# Side-chain swaps in a minibinder against an archaeal DOD-type homing endonuclease domain

Target, from a DOD-type homing endonuclease domain-containing protein of a Thermoprotei archaeon: MTIFLHEDKTKTKDLICAWIRAYIDDEGYVDLKTRRIAITSINKNGLRDVKDLLEFLGVSCKVYKIMGGYAYRLVISGTSLARLAQCLKPLHPEKNRRLQELLLIYGYKSLKGGSG

Starting 64-residue minibinder: MPKRLTKAERILARLRRRARARVREKLARGEPISPAFRQRVEIFDELREDLREEGLGQYFDALQ

Modelled complex:
Amino acid sequence: MTIFLHEDKTKTKDLICAWIRAYIDDEGYVDLKTRRIAITSINKNGLRDVKDLLEFLGVSCKVYKIMGGYAYRLVISGTSLARLAQCLKPLHPEKNRRLQELLLIYGYKSLKGGSG
Amino acid sequence: MPKRLTKAERILARLRRRARARVREKLARGEPISPAFRQRVEIFDELREDLREEGLGQYFDALQ
Repeated sequence: MTIFLHEDKTKTKDLICAWIRAYIDDEGYVDLKTRRIAITSINKNGLRDVKDLLEFLGVSCKVYKIMGGYAYRLVISGTSLARLAQCLKPLHPEKNRRLQELLLIYGYKSLKGGSG
Repeated sequence: MPKRLTKAERILARLRRRARARVREKLARGEPISPAFRQRVEIFDELREDLREEGLGQYFDALQ
């Protein structure tokens, strides 16, 4: 099996997932009303780097200016949440329960088409 | 030019540099380092060790 190049990318993906998990655990919010995960930071370039890491994992997200440019918010919603959940192991059981509930709500929206 | 960091590794190196600068600022102001910050910094240490095993640790450190 020729996996040592894939192992290097897998190690990087694992570290990105772990870092994102810690960031969401500390800075993120699973918002069931707006059906999204939001991460807020005053560091615009830091959030753009986080966005690039998420996109490396195949997770689309958007960064919005808030508080007149004092802070920024990164938002993950829709099918991107399912991709993100594949690599998250939430440290806090309540956030994990909220995440699973959020994924279920999304599934209800796609139930009519029979596709996810 | 020998081996180089991937795009993702360069992004993580930037995030680490910013995190370390923020820690220094907090210490200079007498502000506590939150568990959240510490966890993220520790993940960077794991990346650095993985890169050292590949012979890329010096390049990762040089981005500081």

The site is mostly helical. Target L15, I16, A18, W19, A22, Y23, L53 and F56 form a largely nonpolar surface, bordered by K11 and T12, by the acidic run D25, D26 and E27, and by D49 and D52. The starting binder lays helix 1 across target I16, W19 and the stretch from D49 to F56, while helix 2 follows the target from K11 to E27.

Every structure and outcome here comes from computation, and none from a binding experiment. Each mutant is built on, and compared with, the best design so far, called the incumbent.

## R40->Q

R40->Q is predicted to weaken binding. In helix 2 of the binder, R40 lies against target W19, A22 and Y23 and forms a salt bridge with E27. Glutamine is shorter and uncharged, so it cannot keep that ion pair, which may matter in the starting design. The mutant cannot be placed reliably on the target, leaving its contacts unknown, and the starting design remains the incumbent.

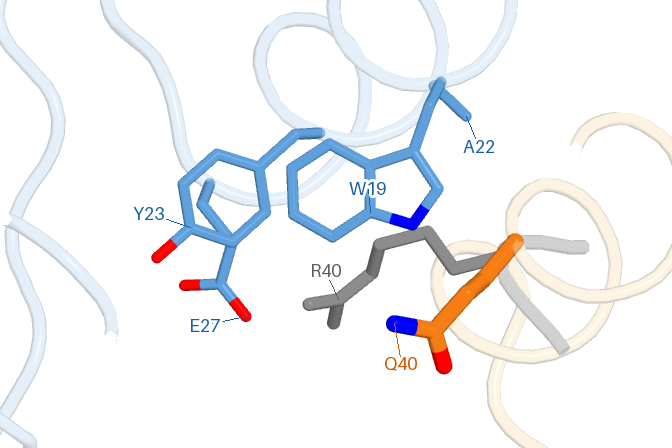
R40->Q laid onto the earlier pose, with the old side chain in gray, the new one in orange and target W19, A22, Y23 and E27 in blue. Here and below, any dashes link polar atoms that lie close in one sampled model; only those that persist from model to model count as bonds in the text.

## D50->Y

With D50->Y, the modelled interface improves. Binder position 50, in helix 2, rests against target K11 both before and after the swap. An aspartate might seem the natural partner for a lysine, but it makes no salt bridge here, and a tyrosine ring plausibly covers the lysine's hydrocarbon stem better. Elsewhere, binder E9 gains a salt bridge with target K9. This mutant becomes the incumbent.

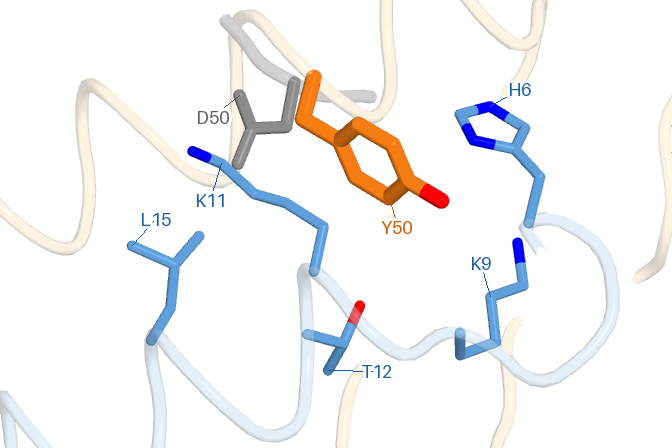
D50->Y with target H6, K9, K11, T12 and L15.

## K3->P/R40->Y

The K3->P/R40->Y mutant is far less likely to bind, by the model. Binder K3 sits in a loop with no consistent target contact, whereas R40 now pairs with both D26 and E27 of the target while covering W19, A22 and Y23. A rigid, neutral ring may fit poorly at this acidic edge, though the proline could also contribute. No dependable binding arrangement emerges, and both swaps are dropped.

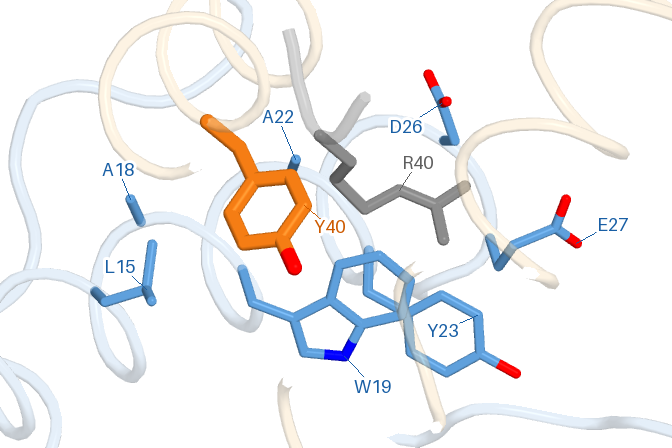
R40->Y with target L15, A18, W19, A22, Y23, D26 and E27.

## E9->D/F37->D

E9->D/F37->D is expected to hurt badly. In the incumbent, E9 of binder helix 1 forms a salt bridge with target K9 and a hydrogen bond to T12, while F37 of helix 2 only grazes target D26. The swaps shorten the first side chain and put a negative charge near an acidic patch. Either could be responsible, and the mutant's position on the target is too uncertain to tell. Neither is kept.

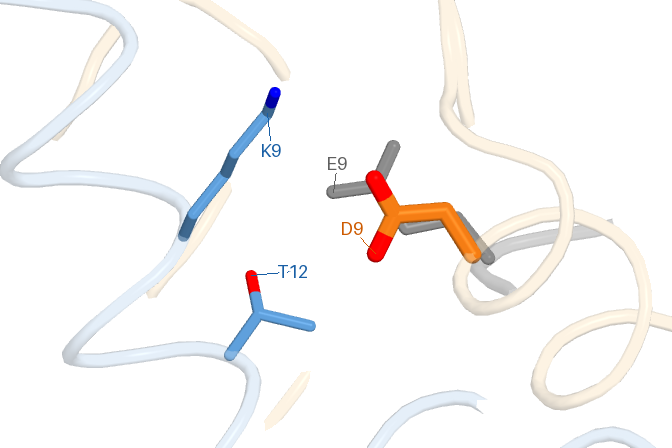
E9->D with target K9 and T12.

## L12->E

The modelled interface deteriorates sharply with L12->E. Binder L12, in helix 1, nestles against target I16 and L53, and the mutant has no trustworthy docked structure. The likely cause is the cost of stripping water from a carboxylate and placing it among nonpolar side chains. Leucine stays.

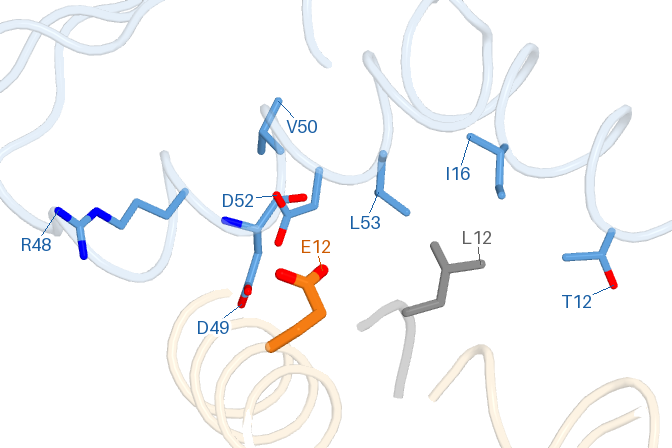
L12->E laid onto the earlier pose, with target T12, I16, R48, D49, V50, D52 and L53.

## F37->N

F37->N is predicted to weaken binding greatly. Old and new side chains alike merely brush target D26, and the salt bridge between binder E9 and target K9 disappears. These small changes hardly explain so large an effect. The phenylalanine may support the binder's own fold, which would also fit the earlier result with aspartate here. F37 is retained.

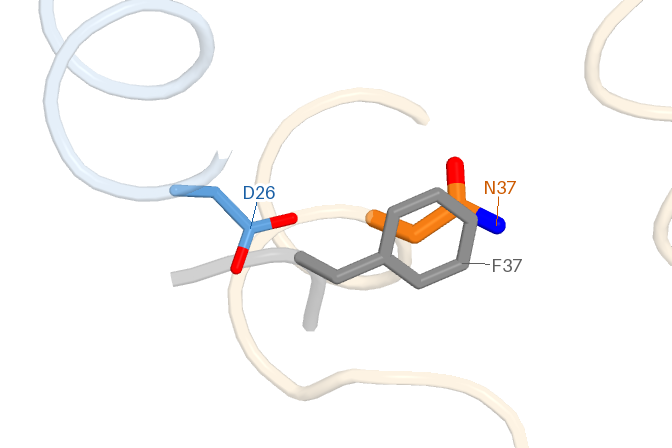
F37->N with target D26.

## Q39->Y/F44->M

Q39->Y/F44->M leaves predicted binding about the same. Both positions are in binder helix 2: tyrosine takes over the contact of Q39 with target A22, and methionine that of F44 with target W19. Binder L12 also reaches W19, while binder E9 loses its salt bridge with target K9. The new side chains seem adequate substitutes, although opposing effects could cancel. The incumbent is unchanged.

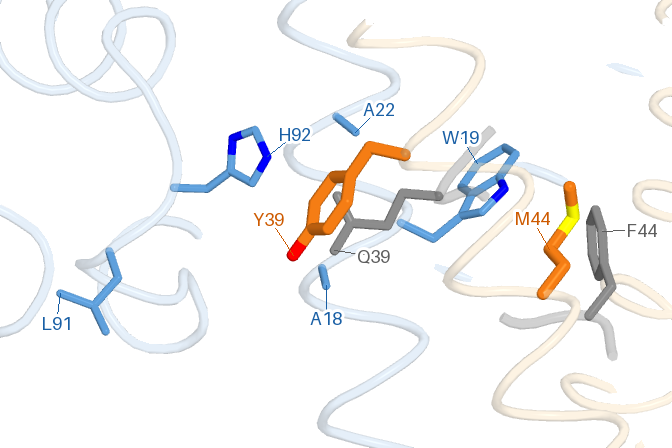
Q39->Y/F44->M with target A18, W19, A22, L91 and H92.

## A8->P/I43->V

A8->P/I43->V is expected to help. Near the start of binder helix 1, where a proline is relatively easy to accommodate, P8 keeps the alanine's contact with target F56 and adds I16. In helix 2, the smaller V43 meets target L15, A18 and W19, just as isoleucine does.

Binder L12 trades target I16 for W19, binder L15 loses touch with target D49, and the salt bridge from binder E9 to target K9 is lost. The pattern suggests that the helices settle a little differently on the nonpolar surface, but neither swap can be credited alone. Both enter the new incumbent.

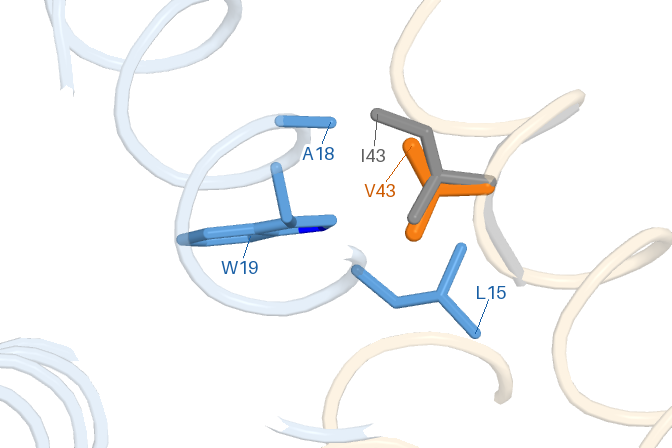
I43->V with target L15, A18 and W19.

## E9->Q

E9->Q makes no appreciable difference to predicted binding. Glutamine matches glutamate in length and preserves the hydrogen bond to target T12, so the charge at binder position 9 appears dispensable. Binder Y50 gains a hydrogen bond to target D8, while binder K7 loses a salt bridge with target D52. The incumbent keeps E9.

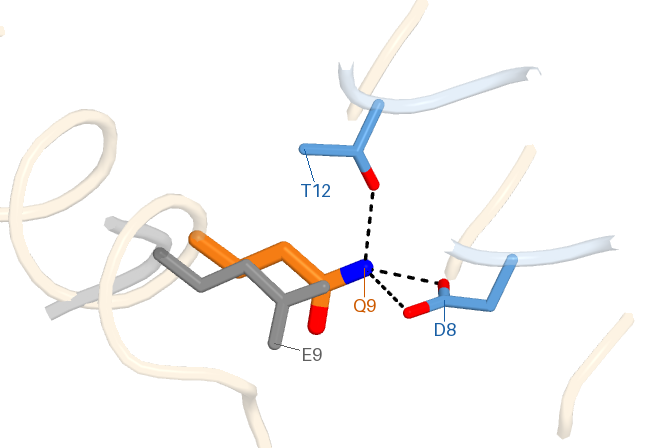
E9->Q with target D8 and T12.

## R40->Q/E53->R

R40->Q/E53->R is predicted to strengthen binding. Binder Q40 gives up the arginine's salt bridges with target D26 and E27, but still lies against W19, A22 and Y23 and now hydrogen-bonds to W19 and D26. Binder R22 picks up a salt bridge with target E27, and binder A36 gains contact with target D25. Position 53 of helix 2 has no lasting target contact as either glutamate or arginine.

R40->Q alone is unfavorable in the starting design, so its effect may depend on context, perhaps on the intervening swaps or on R22 taking over the ion pairing. R53 might also contribute by stabilizing the helix or making the binder more positive. The pair is carried forward together.

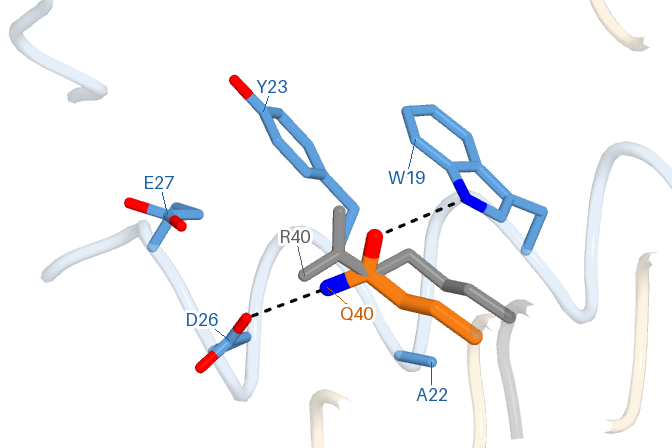
R40->Q with target W19, A22, Y23, D26 and E27.

## V41->L/F44->L

By the model, V41->L/F44->L makes binding less likely. Binder position 41, in helix 2, stays clear of the target. L44 still touches target W19, but the hydrogen bond from binder Q40 to that tryptophan is lost. Leucine may fit the indole less well than phenylalanine or the flexible methionine, or the added bulk at 41 may shift the helix. Both swaps are discarded.

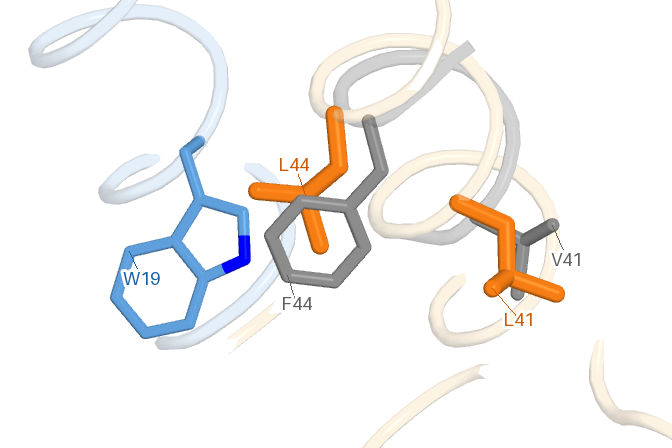
V41->L/F44->L with target W19.

## Q39->R/Y50->M

The modelled interface deteriorates with Q39->R/Y50->M. Binder R39 makes only a glancing contact with target A22, where glutamine sits closely. Binder M50 keeps the tyrosine's contact with target K11 and adds L15, yet binder E46 loses its salt bridge with K11 and binder E9 its hydrogen bond to target T12. Binder E54 also comes close to the like-charged target D8. These polar changes may outweigh the added packing, and the incumbent stands.

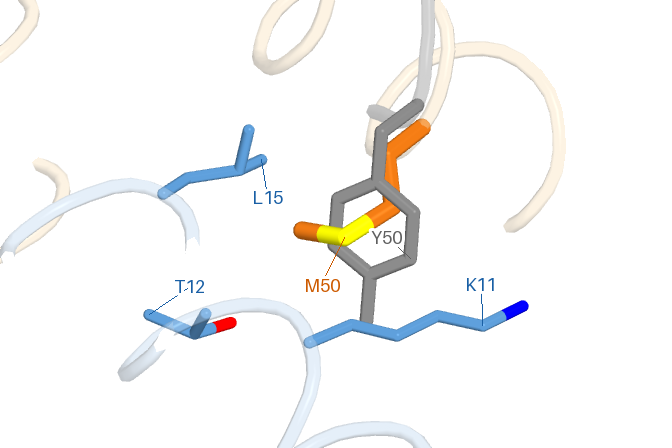
Y50->M with target K11, T12 and L15.

## Y50->M/A62->G

Y50->M/A62->G is expected to hurt considerably. Binder M50 again touches target K11 and L15, and the salt bridge from binder E46 to K11 is again missing. Position 62, in binder helix 3, makes no regular target contact with either residue. Glycine tends to destabilize helices and could add an indirect penalty to the loss of the tyrosine. Neither swap is adopted.

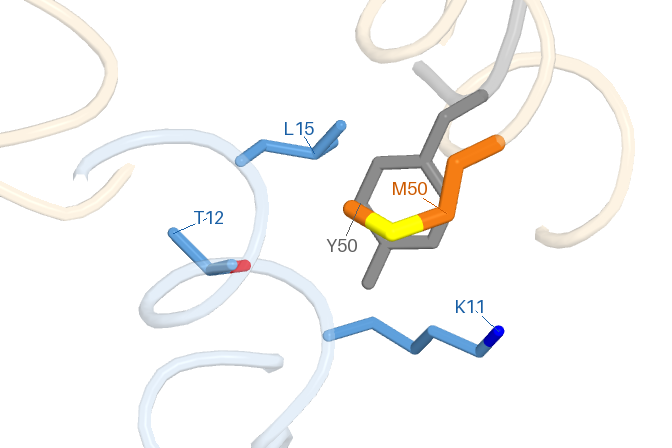
Y50->M with target K11, T12 and L15.

## R18->L

Predicted binding is much weaker with R18->L. In binder helix 1, R18 forms a salt bridge with target D49, whereas leucine lies against target W19. Hydrogen bonds from binder S34 to target D26 and from binder Q40 to W19 vanish too. A new hydrophobic contact apparently cannot repay the lost ion pair and the disturbance around it, so R18 stays.

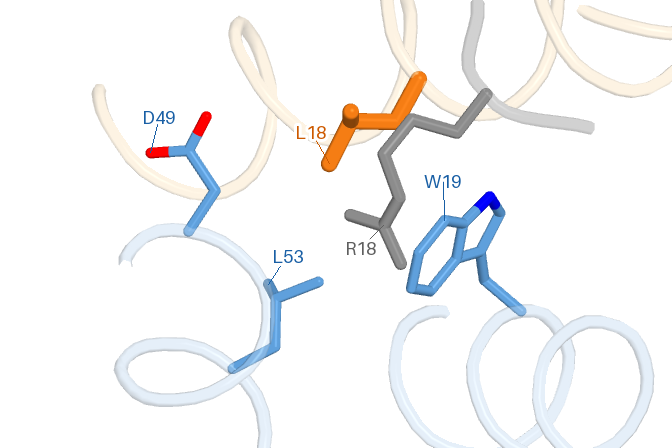
R18->L with target W19, D49 and L53, the earlier binder laid onto the new pose.

## E9->N/Q39->V

With E9->N/Q39->V, the model makes binding far less likely. Binder N9 hydrogen-bonds to target D8 as well as T12, but lacks the glutamate's packing against T12. Binder V39 keeps the contact with target A22. Elsewhere, binder Y50 gains contact with target D8, and binder L12 loses target W19.

Asparagine and valine both favor helices less than the residues they replace, which may loosen the binder, though their separate effects are unknown. The mutant is set aside.

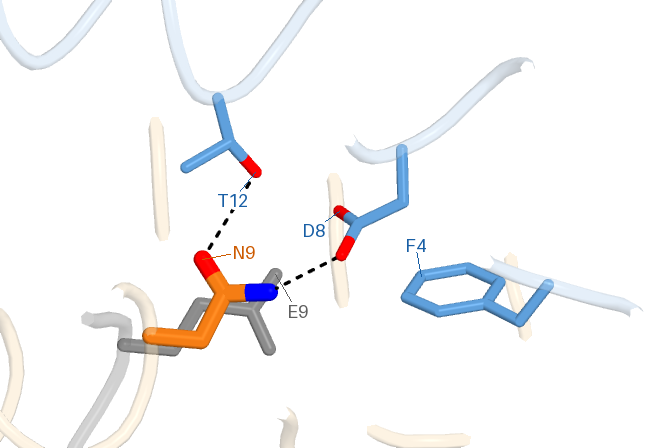
E9->N with target F4, D8 and T12.

## K7->T/R14->N

K7->T/R14->N is predicted to weaken binding markedly. In binder helix 1, K7 only skims target D52, and threonine has no persistent contact at all. R14 forms a salt bridge with target D49, which the short, neutral asparagine scarcely reaches. Binder S34 also loses its hydrogen bond to target D26. The missing ion pair is the likeliest cause, although the swaps are not tested apart. Both are dropped.

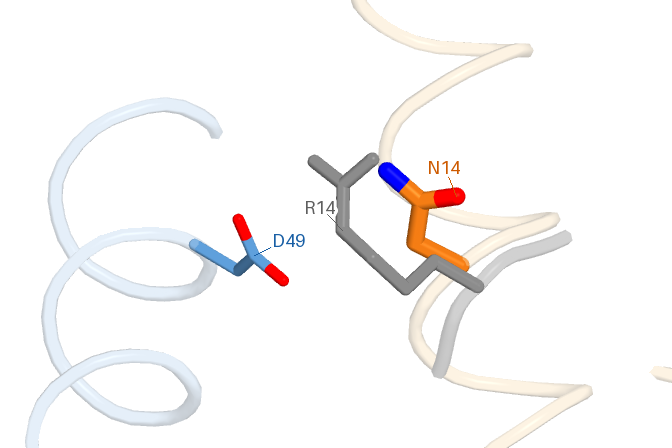
R14->N with target D49.

## I11->Y/V43->I

I11->Y/V43->I is expected to do substantial harm. In the incumbent, I11 of binder helix 1 fits against target D49, D52 and L53, and V43 against target L15, A18 and W19. The mutant has no reliably modelled placement. Earlier designs dock with isoleucine at 43, so crowding by the tyrosine is the stronger suspect, without being proven. I11 and V43 remain.

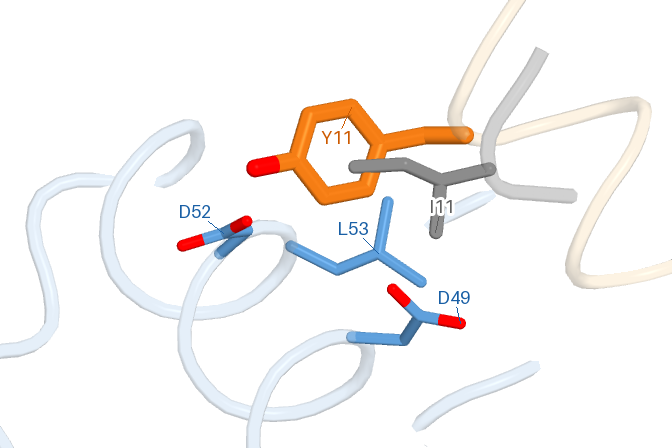
I11->Y laid onto the earlier pose, with target D49, D52 and L53.

## Y50->M

On its own, Y50->M is predicted to weaken binding. Binder M50 touches target L15 but here gives up the tyrosine's contact with K11. Methionine is unfavorable in every mutant that carries it at 50, whether or not it reaches K11, which suggests that the broad ring suits the lysine better than a slender chain does. Tyrosine is kept.

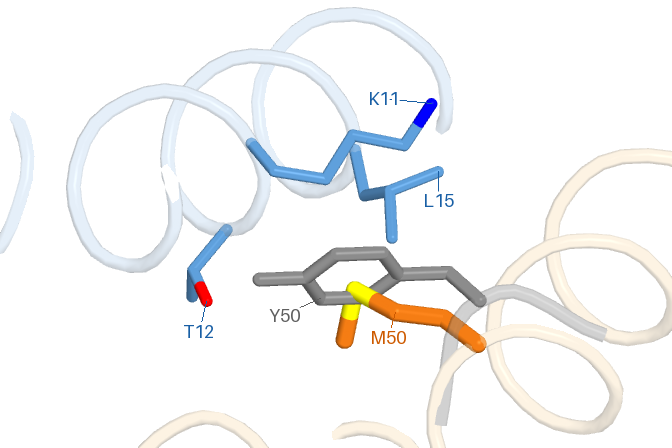
Y50->M with target K11, T12 and L15.

## K7->P

K7->P is expected to hurt. The binder's lysine makes only a marginal contact with target D52, while proline meets target F56, and the distant salt bridge from binder E46 to target K11 is lost. Removing a positive charge near D52, or placing a second proline beside binder P8, may cost more than the new contact provides. The incumbent holds.

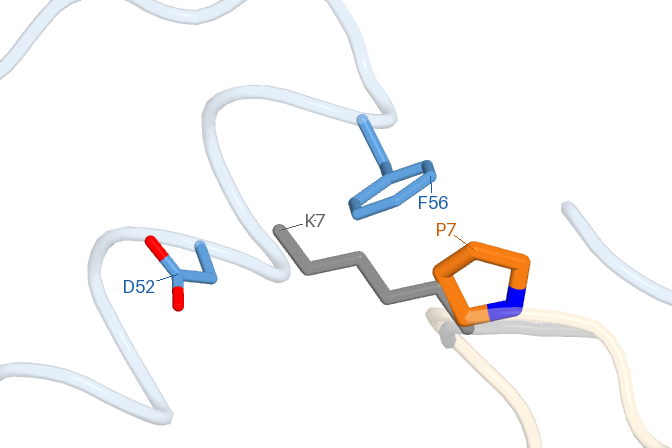
K7->P with target D52 and F56.

## The resulting design

The best design overall is the one produced by R40->Q/E53->R: MPKRLTKPERILARLRRRARARVREKLARGEPISPAFRQQVEVFDELREYLRREGLGQYFDALQ

It differs from the start by A8->P/R40->Q/I43->V/D50->Y/E53->R. By the model it is far more likely to bind than the starting design, and its interface is predicted with confidence.

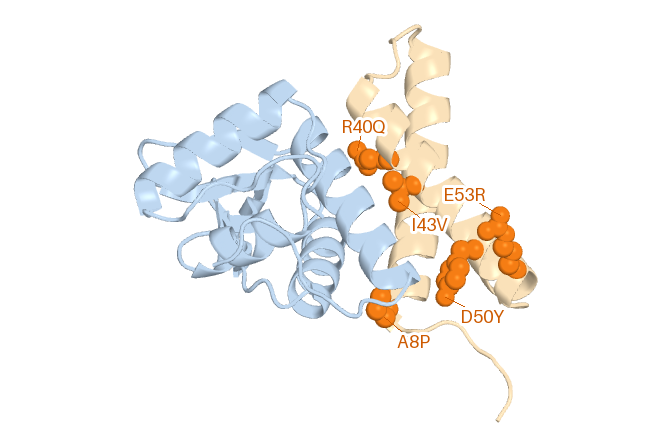
The whole final complex, with the target in pale blue, the binder in pale orange and the side chains that differ from the start as orange spheres.

## What this target wants from a binder

The predictions favor a nonpolar center built around target W19, which is met by binder L12, L15, V43 and F44 and by the side chain of Q40. Binder V43 and L47 cover target L15, binder I11 and L12 cover target L53, and binder P8 meets target F56. Aliphatic side chains of modest size suit most of these positions, with phenylalanine at 44 or, in one combination, methionine.

At the edges, the predictions favor binder arginines at 14 and 18 facing target D49, and R22 facing target D26 and E27. Glutamine at 40 is favored only as tested with R53 in the later design. Target K11 is best served by a tyrosine at binder position 50, alongside a salt bridge from E46, and target T12 accepts either glutamate or glutamine at binder position 9.

The predictions argue against a negative charge at binder position 12, methionine at 50, proline at 7, and giving up the arginines at D49. Less certainly, they disfavor a bulky ring at 11 or 40 and a shorter side chain at 9. They also favor keeping binder F37, whose slight contact with the target understates its modelled importance.